# Fitting a minibinder to 8-oxo-dGTP diphosphatase

This site on 8-oxo-dGTP diphosphatase mixes greasy side chains with polar and charged ones. A binder must cover nonpolar surface without leaving polar groups stripped of water and short of partners. Every structure here, and every gain, loss or tie, is computed rather than measured.

Target sequence: MAYTYKYPRPAVTADCIVITRESEPKVLLIRRGREPFKGGWAFPGGFMNMDETTEQCAIRELKEETGLQISNIQQIGAYSKVDRDPRGRTVTVAYLAIVDEPIAVTGQDDAAKAEWWTISDLPHLAFDHYDIIQDAIRTYKEIVK

Starting binder, 67 residues: MEQYEKVYDRVVEDGGKDKQRLNNLFLLSDLSEEEFIAQLQQFAKQKGRPQLSSEELKKLLEEAKRQ

Predicted starting complex, target first:
Amino acid sequence: MAYTYKYPRPAVTADCIVITRESEPKVLLIRRGREPFKGGWAFPGGFMNMDETTEQCAIRELKEETGLQISNIQQIGAYSKVDRDPRGRTVTVAYLAIVDEPIAVTGQDDAAKAEWWTISDLPHLAFDHYDIIQDAIRTYKEIVK
Amino acid sequence: MEQYEKVYDRVVEDGGKDKQRLNNLFLLSDLSEEEFIAQLQQFAKQKGRPQLSSEELKKLLEEAKRQ
């Protein structure tokens, strides 16, 4: 369904950063199946629907793209640089989930692959996700402290 | 120290371009910045790797934050 607005509005997305409590922590990434950054790595996430919160969006997209069902998540922050998303004006809200060890995942929907990556040896990340992972690591360390 | 070797060698080989991996390793450590830098320098000395100064390593970490 198309929506018409009197004033321009950015789209809102949500991303979920899932980190393991291992001695060498890993993060869950998906390999993108579509442009922009097709073939590149990103956090699970996507556009917020009109009938959900950003938290609900993060949980839904995580399940849709990886099969993982996690609802105990914590907001890291909002990321609103003007050019962060080449598709258009987008604000993303990032969430952190912590698990004890890697859980079996299957790339689904728009994700060509879902894999756990060691945080100290990440691939190049899509969008502004490198900025997000830095904040996620700091939040993670405060929680597991 | 396997992860130090992997990350340090990559940073030295590319002239510091891969500083994000170094910064992620630091952020995951329980060390102060000074302690982390000292451990890297000790590792490099013990393993016969090229030495980077404290100022060079601090600069790399600061630049990684601004990406």

Each candidate is compared with the incumbent, the best design so far. Swaps are always in the binder.

## The rim and the nonpolar patch

Q: Binder Q3, in helix 1, rests against target E24. What does Q3R do?

A: The ranking hardly moves, and the starting design stays. Arginine still lies against E24 and adds a hydrogen bond to the backbone of target S23, but forms no salt bridge.

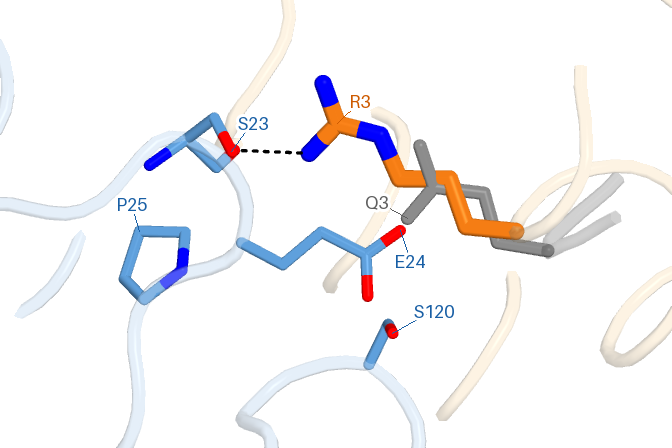
Q3R near target S23, E24, P25 and S120, with the old side chain gray, the new one orange and target residues blue. Throughout, dashed lines are the polar contacts of just the one model drawn; the description keeps to bonds found in a majority of the models.

Q: Binder N24, in helix 2, touches target I119 and I137 and hydrogen-bonds to the I119 backbone. How does N24F fare?

A: It ranks better and becomes the incumbent. The ring reaches target I119, L122, Y130, I133 and I137, and covering this greasy patch probably outweighs the lost hydrogen bond. Binder A64 and K65 gain backbone hydrogen bonds to target Y130 and Q134, while the binder loses its Q3 contact, R10 salt bridge and Q20 backbone bond.

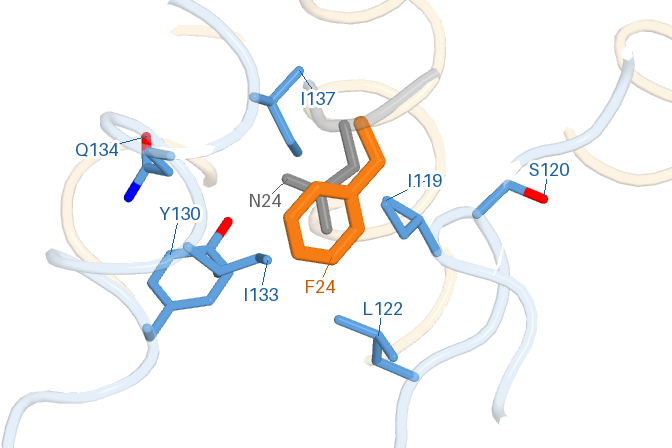
N24F among target I119, L122, Y130, I133 and I137.

## Along the target helix

Q: Binder K65, in helix 4, makes a backbone hydrogen bond to target Q134. What follows from K65L?

A: The candidate ranks worse and is dropped. It cannot be placed reliably on the target. Leucine has the same backbone groups, so the original contact does not explain the decline.

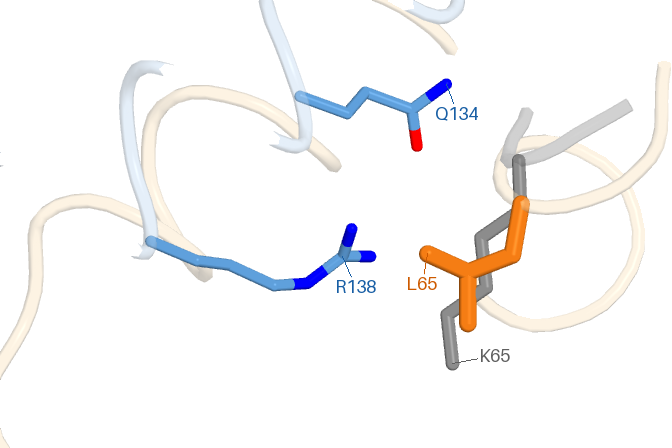
K65L near target Q134 and R138.

Q: Binder L27, in helix 2, lies against target Q134, I137 and R138. What about L27I?

A: It ranks worse, so leucine stays. The binding arrangement becomes uncertain. Isoleucine branches closer to the backbone, which may suit both the helix and this surface less well.

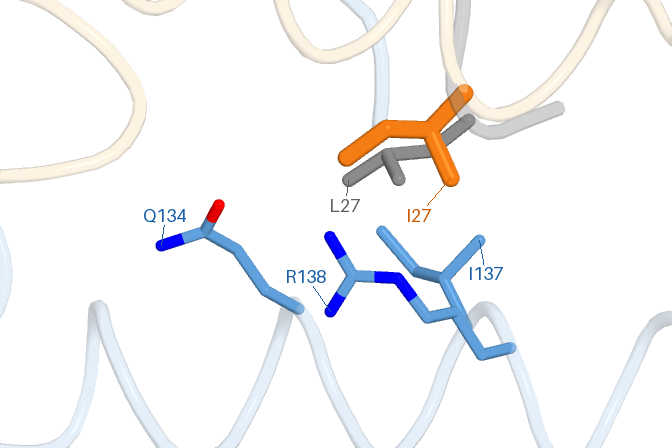
L27I beside target Q134, I137 and R138.

Q: In helix 2, binder L25 has no steady contact, while L28 touches target P25, I119 and I137 and makes a backbone hydrogen bond to K141. How do L25I and L28Y fare together?

A: The pair ranks worse and is discarded. No dependable model of the complex emerges. Tyrosine may be too bulky here, but the swaps cannot be judged separately.

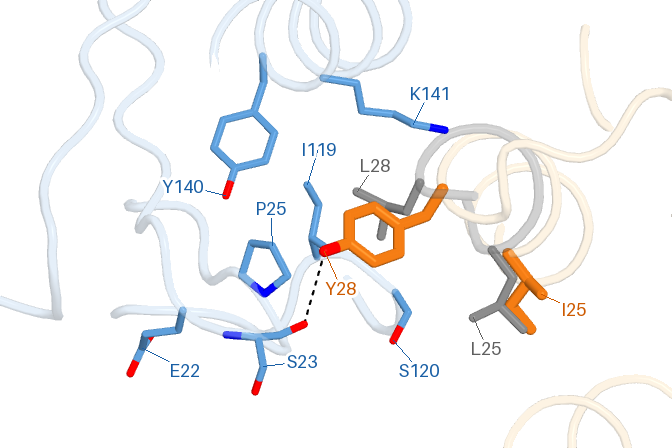
L25I and L28Y near target P25, I119, S120 and K141.

Q: Binder N23, in helix 2, hydrogen-bonds to target Y130 and Q134. What happens with N23W?

A: This candidate ranks far better and takes over as incumbent. Tryptophan gives up the Y130 bond but both hydrogen-bonds to Q134 and lies against it. A broad ring with an NH donor plausibly suits this polar edge. Binder F24 now reaches Q134 too, R21 and L25 meet target S120, and L27 leaves target R138.

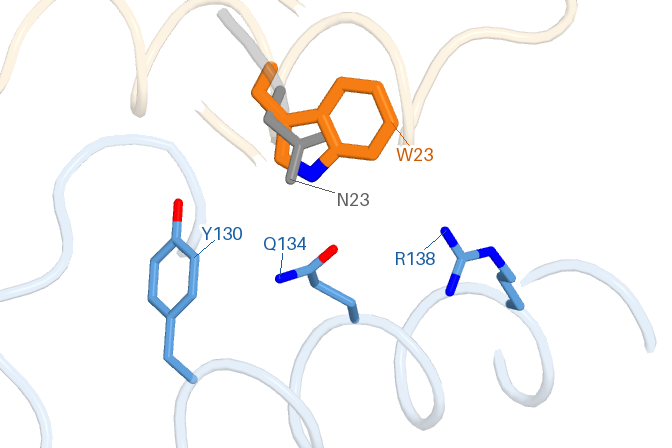
W23 replacing N23 beside target Y130, Q134 and R138.

## Around Y130 and the flanking loops

Q: Binder Q20, in helix 2, rests on target Y130. Where does Q20S land?

A: It ranks far worse, and glutamine is kept. Serine still touches Y130, but binder L25 loses target S120 and Q67 no longer leans on target H124. The shorter side chain may let the binder settle differently.

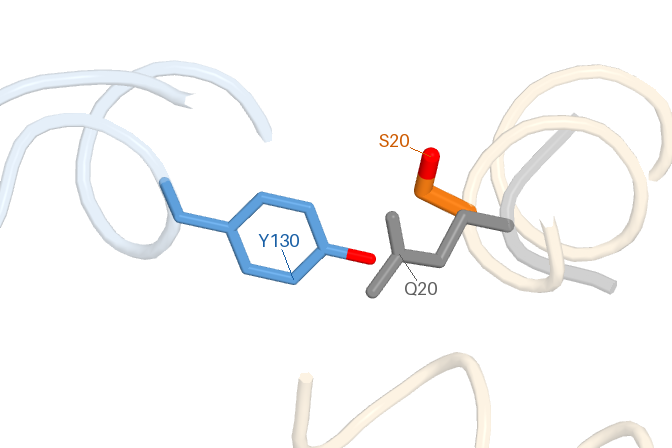
Q20S beside target Y130.

Q: Binder Q3 now only grazes target E24, and F43, in helix 3, has no steady target contact. What comes of Q3R with F43I?

A: The pair ranks better, and both swaps enter the incumbent. R3 lies against E24, forms a salt bridge with it and hydrogen-bonds to target S120, while I43 still makes no steady contact. The charge pairing is a tempting explanation, but Q3R alone was neutral in the starting design, and F43I could act through the binder's fold. Neither can take sole credit.

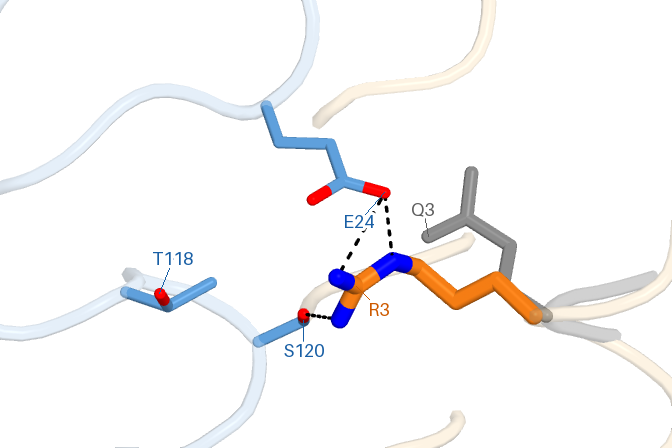
Q3R near target E24, T118 and S120.

Q: Binder Q67, at the chain's end, touches target H124 and Y130 and hydrogen-bonds to H124 and the L125 backbone. What does Q67M do?

A: It ranks worse and is set aside. Only the Y130 contact survives, probably because methionine has similar reach but lacks glutamine's hydrogen-bonding amide.

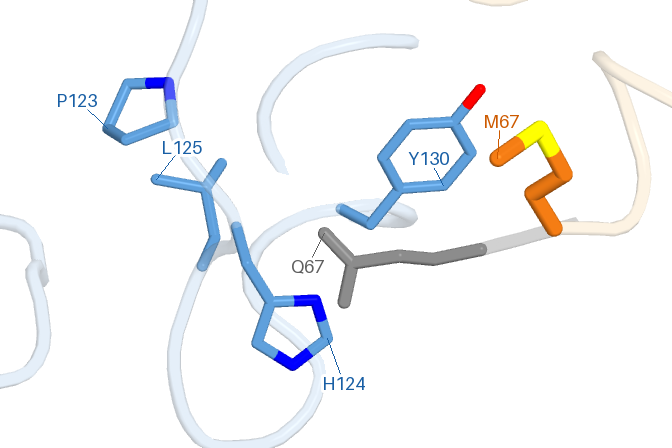
Q67M near target H124, L125 and Y130.

Q: Binder R3 engages target E24 and S120, and Q20 rests on target Y130. How do R3Y and Q20L compare?

A: Together they rank far worse, leaving the incumbent in place. Y3 touches and hydrogen-bonds to S120 but loses E24, while L20 still meets Y130. Binder K65 loses its bond to target Q134, and Q67 loses target H124. The missing salt bridge may matter, though either swap could be responsible.

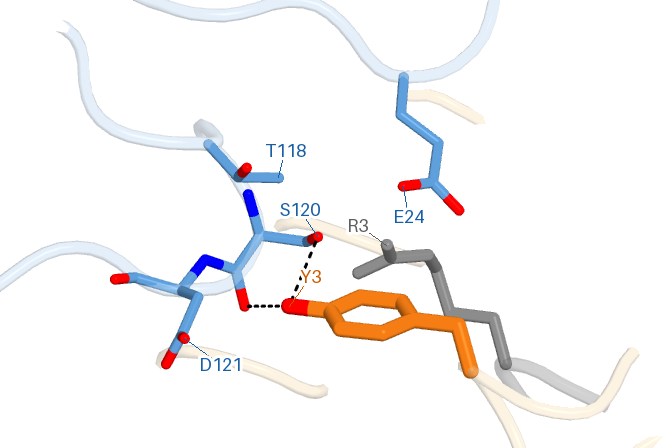
R3Y near target E24, S120 and D121.

Q: Binder R66, in the tail, just brushes target Y130. What is the effect of R66I?

A: The candidate ranks about the same and is not adopted. Isoleucine makes equally slight contact, suggesting that this side chain contributes little.

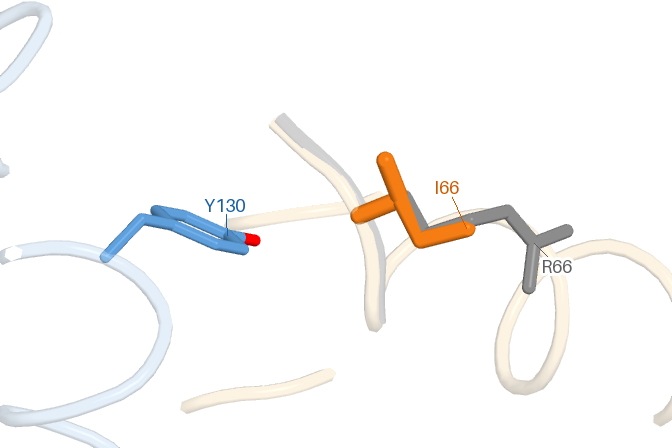
R66I near target Y130.

Q: Binder Q20 rests on target Y130, and neighbouring R21 lies against target D121 in a salt bridge. What do Q20I and R21K bring?

A: They rank far worse, and neither is kept. I20 still touches Y130, and K21 keeps the salt bridge without the close packing. Binder Q67 loses target H124. Blame cannot be divided, although every candidate that replaces Q20 disturbs that same tail contact.

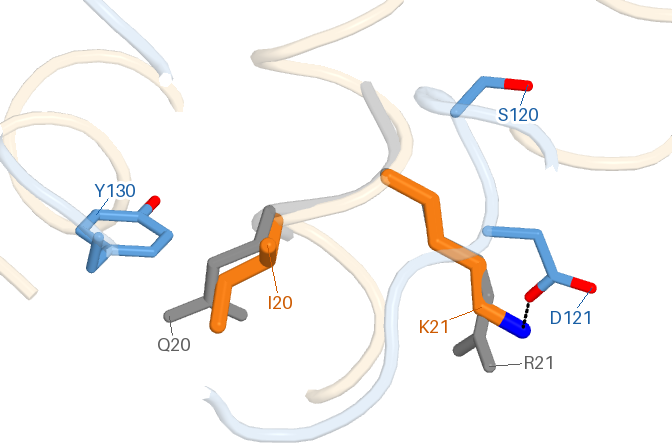
Q20I and R21K near target S120, D121 and Y130.

## The central patch and its borders

Q: Binder F24 spans target I119, L122, Y130, I133, Q134 and I137. How does F24V perform?

A: The swap ranks far worse, so phenylalanine remains. Valine reaches only I119 and appears too small to cover the patch. New polar links, from binder R10 to target D121 and binder R21 to the target L122 backbone, do not make up the difference.

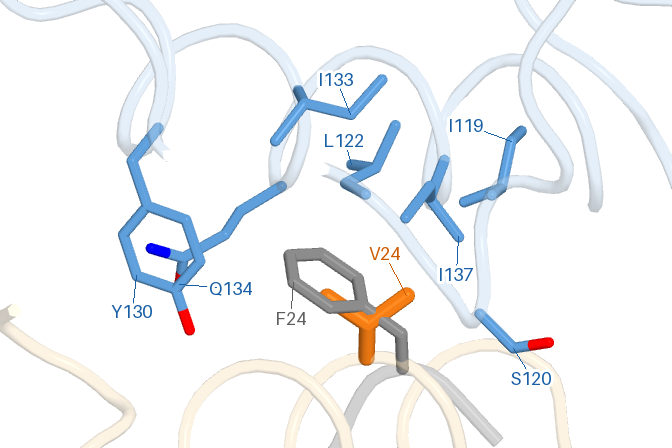
F24V among target I119, L122, Y130, I133 and I137.

Q: Binder K65 still bonds to target Q134 through its backbone. What results from K65A?

A: It ranks far worse and is rejected. The backbone bond persists, yet binder Q67 loses target H124 and L125. Since leucine also ranks worse here, lysine may help position the tail, though the contacts do not show how.

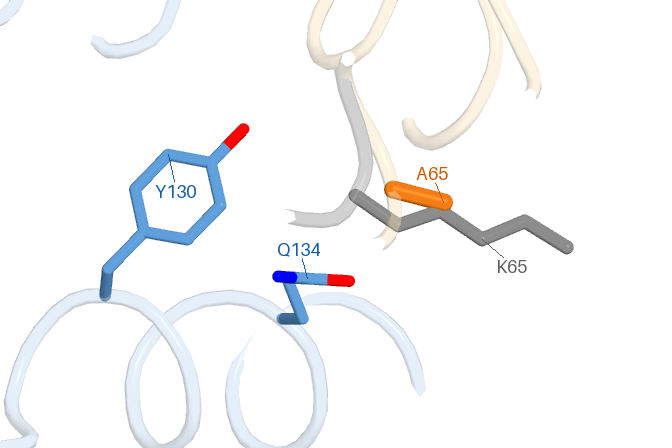
K65A near target Y130 and Q134.

Q: Binder R21 pairs with target D121, and F24 covers the nonpolar patch. What happens with R21K and F24I?

A: This combination ranks far worse, and the incumbent stands. K21 keeps both packing and salt bridge, whereas I24 retains target I119, Y130 and I137 but misses L122, I133 and Q134. Reduced coverage would fit the valine result, but R21K is never tested alone.

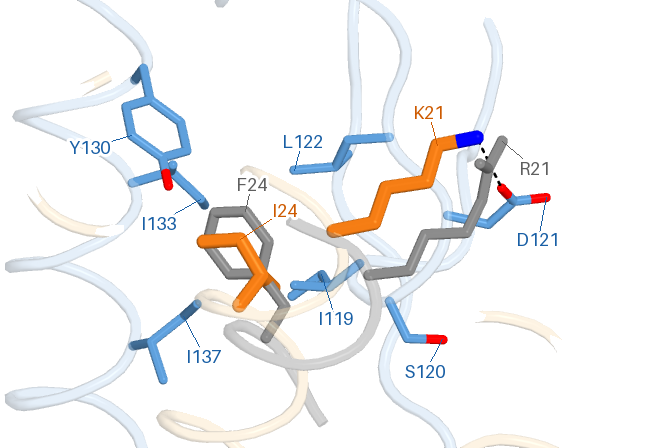
R21K and F24I near target I119, D121, L122, Y130 and I137.

Q: Binder L28 sits against target P25, I119 and I137, with its backbone bonded to K141. What does L28S do?

A: It ranks far worse, and leucine is retained. The complex can no longer be modelled with confidence. Small, polar serine probably leaves this nonpolar surface uncovered.

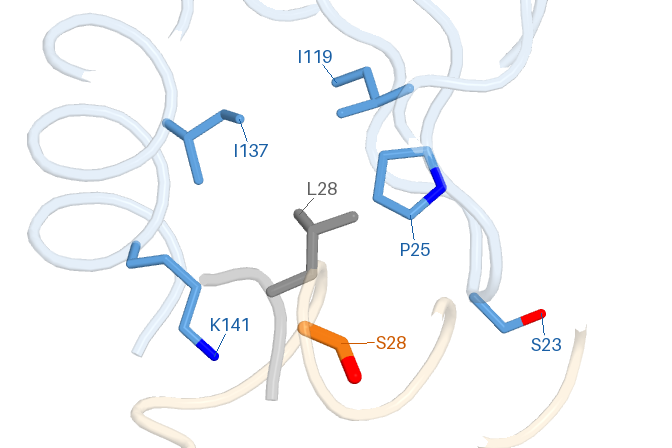
L28S, laid onto the earlier design's pose, near target P25, I119, I137 and K141.

## What the target wants

The best design carries Q3R, N23W, N24F and F43I. It ranks far better than the start, and its interface is predicted with confidence.

Final binder: MERYEKVYDRVVEDGGKDKQRLWFLFLLSDLSEEEFIAQLQQIAKQKGRPQLSSEELKKLLEEAKRQ

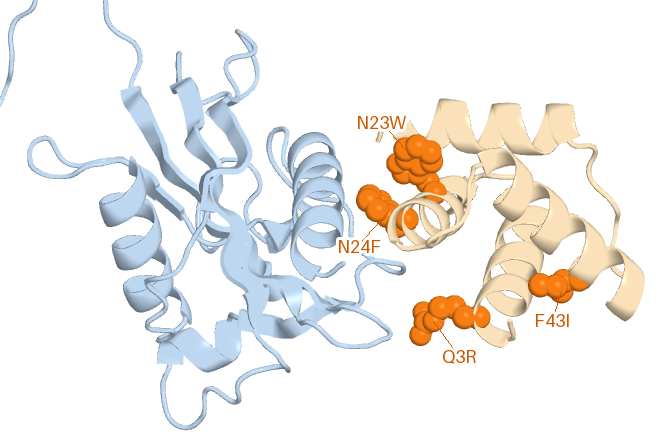
The final complex, with the target pale blue, the binder pale orange and side chains that differ from the start as orange spheres.

The predictions favor an interface built on binder helix 2. Position 24 needs a large nonpolar side chain, with phenylalanine the best tried, to cover target I119, L122, Y130, I133 and I137. Leucines at 27 and 28 extend that cover, and tryptophan at 23 offers target Q134 both a broad surface and a hydrogen bond.

Around this core, they favor binder Q20 against target Y130, Q67 bonded to target H124 and L125, and lysine at 65. Binder R3, R21 and D30 pair with target E24, D121 and K141, though these salt bridges have no separately established benefit. Binder position 66 appears tolerant.

Avoid shrinking binder positions 20, 24 or 28, putting isoleucine at 27, or making 65 or 67 nonpolar. Added hydrophobicity improves predicted binding at the central patch and its edge, while the rim generally fares better with its polar side chains intact.